# Mutating a minibinder against a bacterial MIP18 family-like domain

This site, on a bacterial MIP18 family-like domain-containing protein, consists mostly of loops in which nonpolar side chains lie among acidic ones. A binder must cover the former without leaving the latter buried and unpaired.

Target sequence: MREALREIIDPEIGLNVIQLGLIRNVRIEPDQVMIRMILTTPFCPYGPALIEMTRQKAEQALGIPAFIELGMEMWDFSMMEEGIDLGWGLY

Starting 89-residue minibinder: PSRAELRRHLRELERVMRAFRRSGDGRAFIADAMAVLRKYADASRYAQSMVDFARERARAGLPVTPEYVRIVKNDAPLIRFILKRRLAQ

Predicted starting complex, target first:
């Protein structure tokens, strides 16, 4: 399932939901999967699409109903997958 | 937008970010940041979304709160990255 979610890409950032660290928790039960997900910013224009694509991909990968719960934590760059370098130089 | 335009927007955004770091003036920061983002808004849904939100807050008479300033402060590096990524393409 986690590798399937790598297909879901934020089109402006150019990284997938796993690379960005948007998937905060996954709880797989016999008859459903619950995914806690966040967005990079409250203003994320792709949020609804990213959430629905994550739900659908998880459901397809596991063959059971998937549900997305929006997390309350604020995203930051430390949540990104190890080895991703964004080039945050001085400004 | 041309590469030259993208470089100008990047420099302008960086100037606004540095000015906020020095002054701590949240009202000026929001106003100046949105002025830069408006120039980029037709090329970025992130920029357009931020500008739209700022416009709706102004229409509603909502003040510039420390929380709102904090959110935009955290988003500015993200917009900076998006501009840099487009320049690298």
């Amino acid at each position: 399932m986690r590798e399937a979610l790598r297909e879901i890409i934020d089109p402006e950032i150019g990284l997938n939901v796993i690379q960005l660290g948007l998937i905060r928790n996954v709880r797989i039960e016999p008859d459903q999967v619950m995914i806690r997900m966040i967005l990079t910013t409250p203003f994320c224009p792709y949020g609804p699409a990213l959430i629905e694509m994550t739900r659908q991909k998880a459901e397809q990968a596991l063959g059971i109903p998937a549900f997305i719960e929006l997390g309350m934590e604020m995203w930051d760059f430390s949540m990104m997958e190890e080895g991703i370098d964004l080039g945050w130089g001085l400004y | 937008p041309s590469r030259a335009e993208l470089r100008r927007h990047l420099r302008e955004l960086e100037r606004v970010m540095r000015a906020f770091r020095r002054s701590g003036d949240g009202r000026a920061f929001i106003a100046d940041a949105m002025a830069v983002l408006r120039k980029y808004a037709d090329a970025s849904r992130y920029a357009q979304s931020m500008v739209d939100f700022a416009r709706e807050r102004a229409r509603a008479g909502l003040p510039v709160t420390p929380e709102y300033v904090r959110i935009v402060k955290n988003d500015a590096p993200l917009i900076r990255f998006i501009l840099k990524r487009r320049l690298a393409q």

All structures and outcomes described here were computed, not measured. Each candidate was built on the best design so far, and its mutations were carried forward only where stated. Residues belong to the binder unless marked as the target's.

## Met50→Tyr

Met50, in helix 3, lay against target Phe43. Met50→Tyr appeared to improve predicted binding and was carried forward. Tyrosine touched the same residue; aromatic pairing may have helped, but the contacts did not explain the gain.

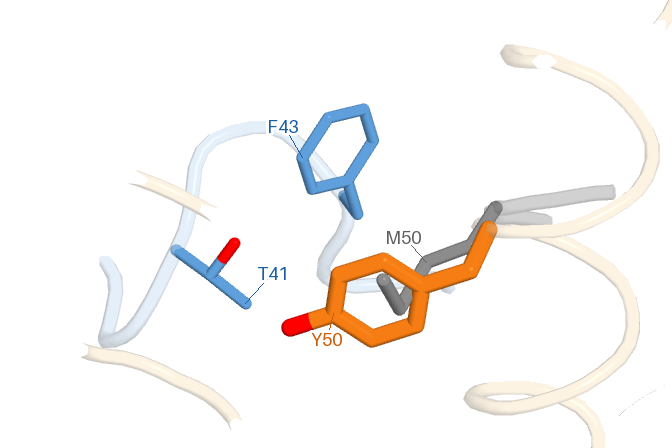
Met50→Tyr near target Thr41 and Phe43, with the old side chain gray, the new one orange and target residues blue. Only one of the repeated predictions is pictured each time, with dashes for its possible hydrogen bonds; a bond that most other predictions lack is treated as absent in the text.

## Arg45→Val and Arg80→Leu

Arg45, in helix 3, touched target Pro45 and Tyr46, and its backbone hydrogen-bonded to target Glu12. Arg80, in helix 4, bonded to the target's Gly87 backbone and touched its Tyr91. The model suggested that these mutations left affinity far lower. Valine preserved the contacts, whereas leucine made no lasting ones. Removing two positive charges near an acidic target may also have mattered.

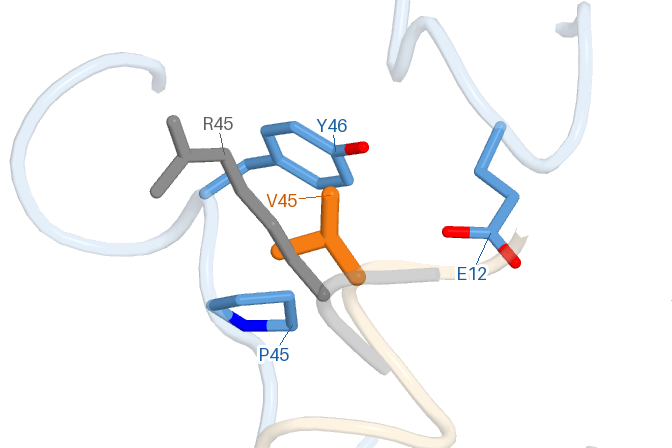
Arg45→Val with target Glu12, Pro45 and Tyr46.

## Phe53→His and Pro77→Arg

Phe53, in helix 3, touched target Phe43; Pro77, in helix 4, touched target Phe77 and Trp88. Grafting both mutations onto the best design so far improved its predicted grip, and both were kept. His53 still met target Phe43, while Arg77 stayed against target Phe77 and formed a salt bridge with target Asp76. That charge pair plausibly contributed, although neither mutation was tested alone.

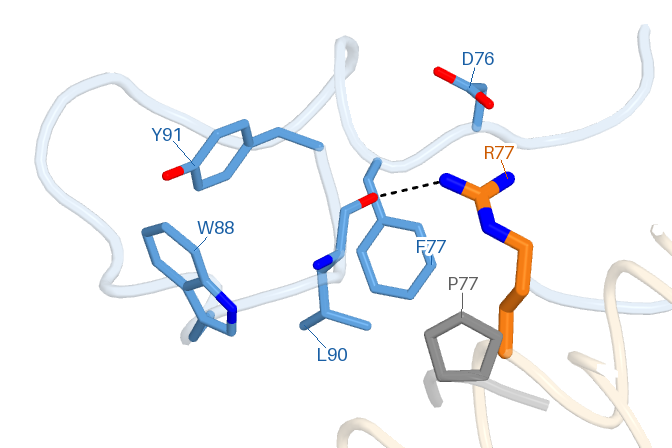
Pro77→Arg with target Asp76, Phe77, Trp88, Leu90 and Tyr91.

## Arg45→His and Tyr46→Gln

Arg45 bonded to the target's Pro45 backbone. Tyr46 hydrogen-bonded to target Asp10 and Thr40 and nestled among target Glu12, Ile13, Thr41, Cys44, Pro45 and Tyr46. The pair's computed effect on binding was a large reduction. Those hydrogen bonds disappeared, and glutamine covered less of the target, probably leaving the tyrosine's niche underfilled.

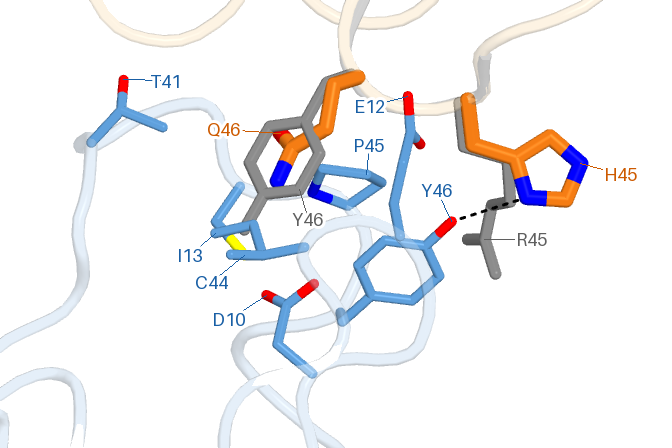
Tyr46→Gln and Arg45→His with target Asp10, Glu12, Ile13, Cys44, Pro45 and Tyr46.

## Leu78→Ile and Phe81→Tyr

In helix 4, Leu78 touched target Ile13 and Trp75, and Phe81 touched target Ile13, Leu15, Phe77, Met80 and Leu90. Compared with the best design so far, this candidate showed essentially no change in predicted affinity. Ile78 added target Thr40, while Tyr81 met only target Ile13 and Trp88. Similar size and nonpolar character may explain the tolerance.

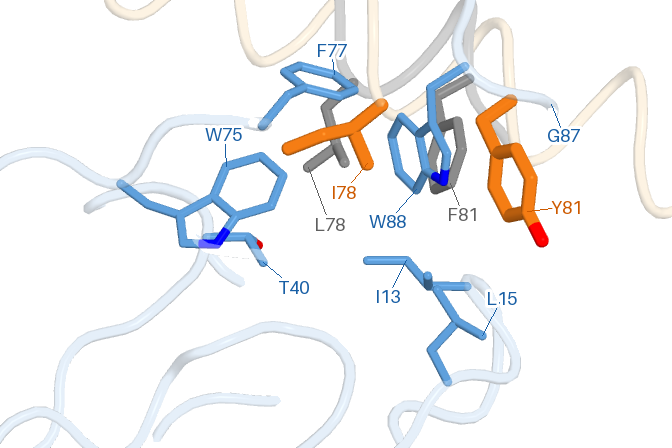
Phe81→Tyr and Leu78→Ile with target Ile13, Leu15, Thr40, Trp75, Phe77 and Trp88.

## Ile71→Asn

Ile71, in helix 4, rested on target Pro42 and Phe43. Ile71→Asn appeared to impair modelled binding. Asparagine only grazed target Met74, and Tyr68 also lost target Phe43. A polar amide was probably a poor cover for these nonpolar rings.

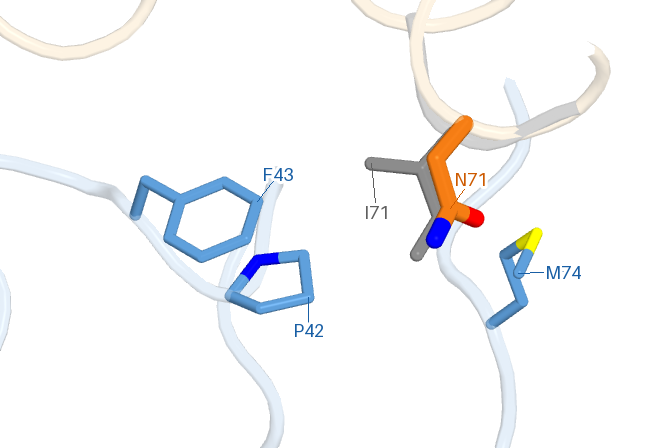
Ile71→Asn with target Pro42, Phe43 and Met74.

## Phe81→Asp

Phe81 occupied the nonpolar patch around target Ile13, Leu15 and Phe77. The model suggested that Phe81→Asp left affinity far lower. The binder could not be placed reliably, so its contacts were unknown, but burying a carboxylate there would likely be costly.

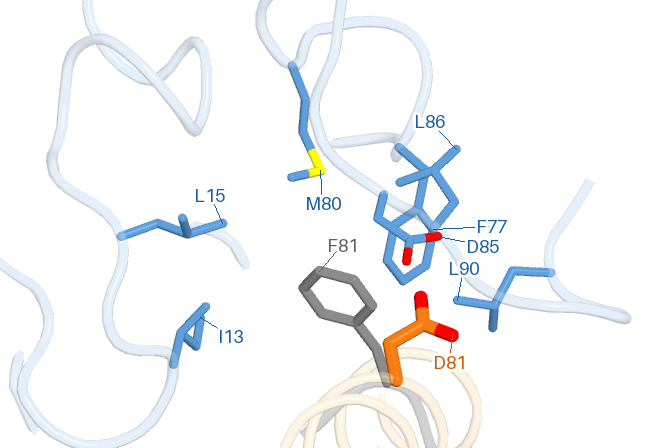
Phe81→Asp overlaid on the earlier design's pose, with target Ile13, Leu15, Phe77, Met80 and Leu90.

## Ser44→Glu

Ser44, in the loop before helix 3, hydrogen-bonded to target Glu12. Introducing Ser44→Glu loosened the predicted grip. Glutamate barely reached that residue, presumably because a hydrogen-bond donor had become a repelling charge.

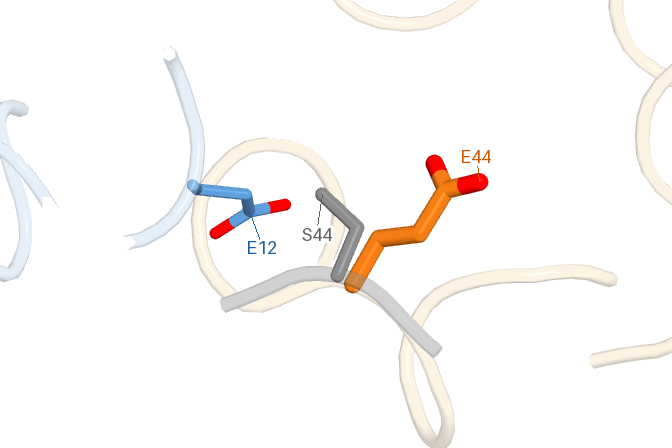
Ser44→Glu with target Glu12.

## Leu78→Phe

Leu78 sat against target Ile13 and Trp75. The computed effect of Leu78→Phe was a reduction in binding. The ring added target Thr40 and Phe77, but the binder's Tyr46 lost its hydrogen bond to target Thr40. The extra bulk may have crowded that interaction.

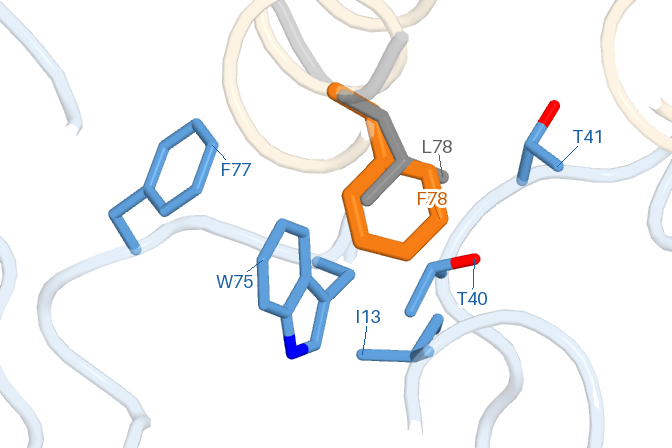
Leu78→Phe with target Ile13, Thr40, Thr41, Trp75 and Phe77.

## Arg85→Asn

Arg85, in helix 4, bonded to the target's Ile13 backbone and touched its Leu15. The candidate carrying Arg85→Asn showed about the same predicted affinity. Asparagine only brushed target Ile13 and Leu86, suggesting that the arginine's hydrogen bond contributed little.

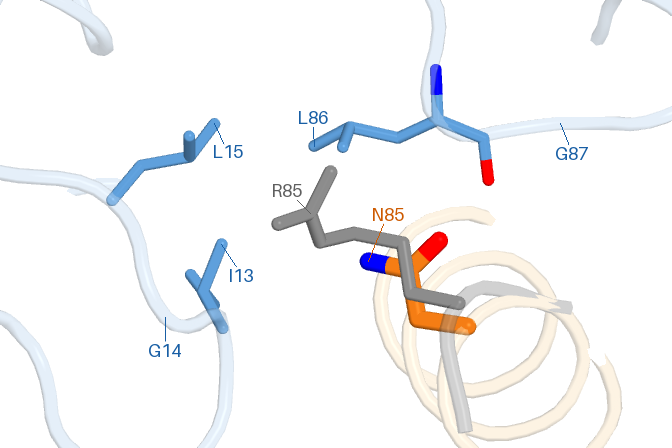
Arg85→Asn with target Ile13, Gly14, Leu15 and Leu86.

## Tyr50→Trp and Asp75→Glu

Tyr50 touched target Thr41 and Phe43, and Asp75, in helix 4, hydrogen-bonded to that threonine. Together the mutations appeared to impair predicted binding. Glu75 kept the bond, but Trp50 met only target Phe43, and Tyr68, Ile71 and Leu78 lost contacts. Either larger side chain could have displaced its neighbors.

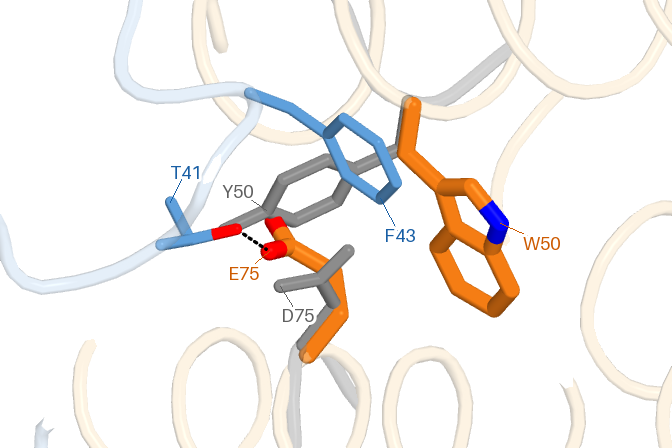
Asp75→Glu and Tyr50→Trp with target Thr41 and Phe43.

## Ile82→Tyr and Arg85→Glu

Ile82, in helix 4, touched target Glu12 and Ile13, while Arg85 bonded to the latter's backbone. The model suggested that these mutations left affinity far lower, and it yielded no dependable binding geometry. Since asparagine had been tolerated at position 85, tyrosine's bulk or the new negative charge seemed likelier causes than losing arginine.

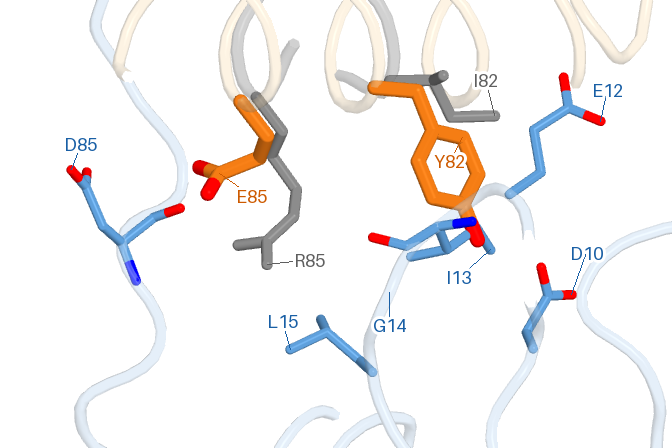
Ile82→Tyr and Arg85→Glu overlaid on the earlier design's pose, with target Asp10, Glu12, Ile13, Leu15 and Asp85.

## Tyr46→Thr

Tyr46 reached target Asp10 and Thr40 with its hydroxyl while its ring contacted the surrounding loops. Introducing Tyr46→Thr loosened the modelled grip. Threonine bonded to target Glu12 and touched target Pro45, but was apparently too short to replace the ring and its bonds.

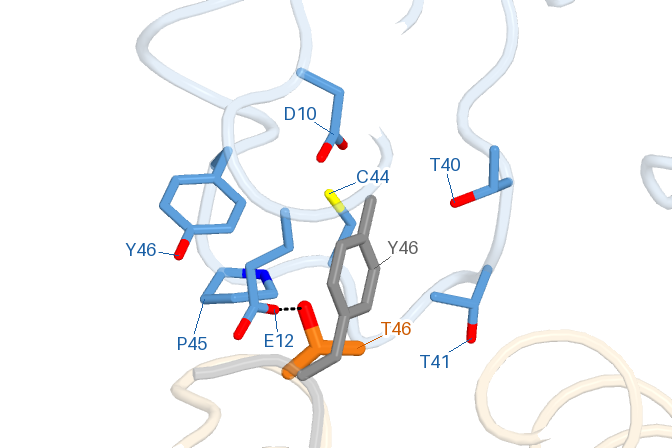
Tyr46→Thr with target Asp10, Glu12, Thr40, Cys44, Pro45 and Tyr46.

## Arg45→Lys and Arg70→Glu

Arg45 bonded to the target's Pro45 backbone, whereas Arg70, in helix 4, had no persistent target contact. The pair's predicted effect on binding was roughly neutral. Lysine lost that bond but kept the other contacts, and Glu70 remained unengaged. A long cationic side chain may have sufficed at position 45.

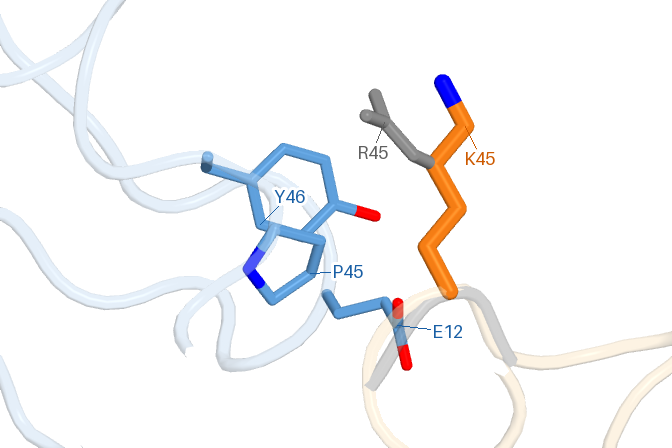
Arg45→Lys with target Glu12, Pro45 and Tyr46.

## Ile71→Lys

Ile71 covered target Pro42 and Phe43. Compared with the best design so far, the candidate carrying Ile71→Lys showed a loss of predicted affinity. Lysine only skimmed target Phe43, which Tyr50 and Tyr68 no longer touched. As with asparagine, polarity seemed unsuitable here.

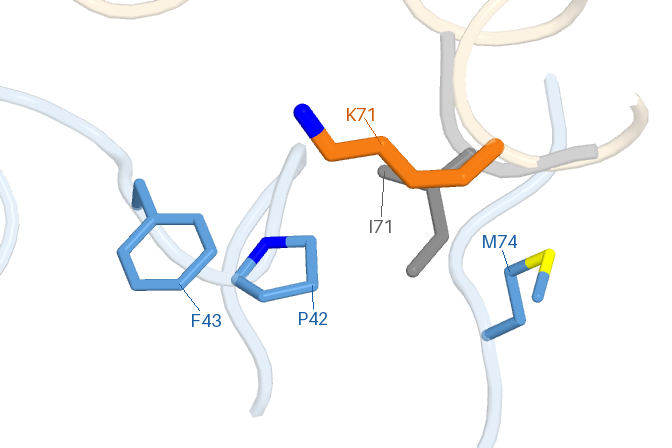
Ile71→Lys with target Pro42, Phe43 and Met74.

## His53→Ala and Asn74→Trp

His53 touched target Phe43, and Asn74, in helix 4, grazed target Met74 and Trp75. These mutations appeared to impair predicted binding severely. Ala53 still met target Phe43 and Trp74 lay against target Asp76, but Tyr68, Ile71 and Leu78 lost contacts. Reduced coverage by alanine or crowding by tryptophan could have been responsible.

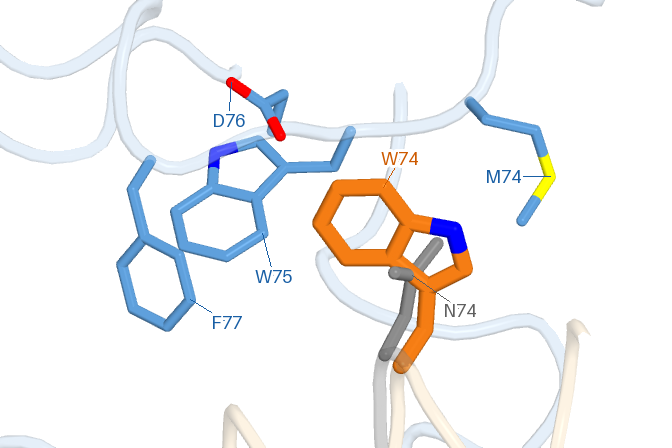
Asn74→Trp with target Met74, Trp75, Asp76 and Phe77.

## Tyr50→Met and Arg70→Ile

Tyr50 touched target Thr41 and Phe43, while Arg70 had no lasting partner. The model suggested that these mutations left affinity higher, and both were kept. Met50 retained target Phe43, and Ile70 gained a nonpolar contact with target Met74. Because tyrosine had earlier outperformed methionine, Ile70 was the likelier contributor, although it was never tested alone.

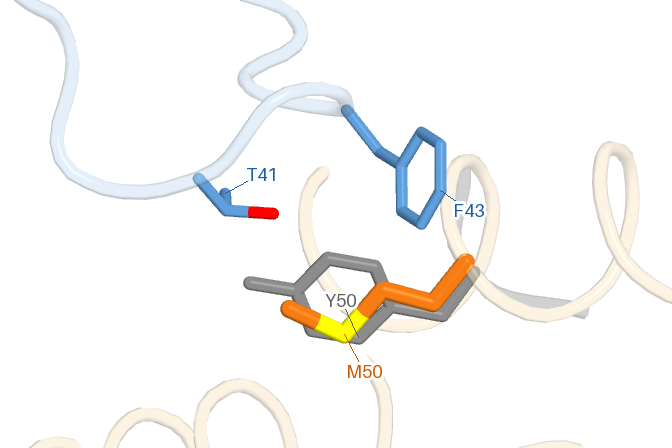
Tyr50→Met with target Thr41 and Phe43.

## The resulting design

This last candidate was the best overall, with a confidently modelled interface and far better predicted binding than the start. Its net mutations were Phe53→His, Arg70→Ile and Pro77→Arg.

Final sequence: PSRAELRRHLRELERVMRAFRRSGDGRAFIADAMAVLRKYADASRYAQSMVDHARERARAGLPVTPEYVIIVKNDARLIRFILKRRLAQ

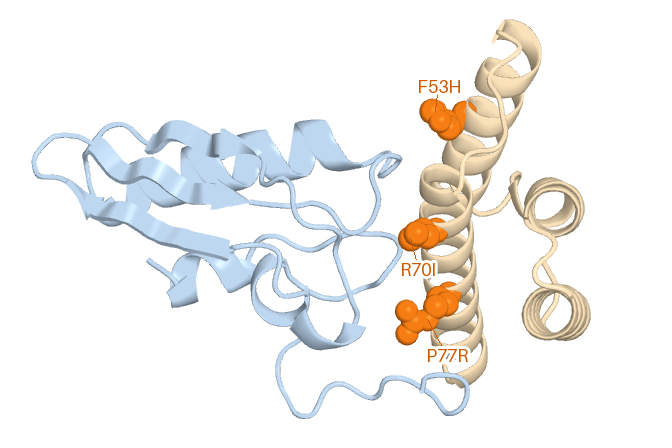
The final complex, with the target pale blue, the binder pale orange and side chains differing from the start as orange spheres.

## What the target favors

The predictions favored tyrosine at binder position 46, bonding to target Asp10 and Thr40; an aromatic ring at 81, on the patch around target Leu15 and Phe77; and isoleucine at 71, over target Pro42 and Phe43. Position 78 suited leucine or isoleucine, and position 44 a small hydrogen-bond donor for target Glu12. Less directly, paired mutations supported Arg77 opposite target Asp76, Ile70 against target Met74, a cation at 45, and methionine or tyrosine at 50 with His53 beside target Phe43.

The predictions disfavored acids at 44 and 81, polar residues at 71, shortening Tyr46 and enlarging Leu78. Bulky replacements at 50, 74 and 82 beyond those retained along the way also fared poorly, though only in combination with other mutations.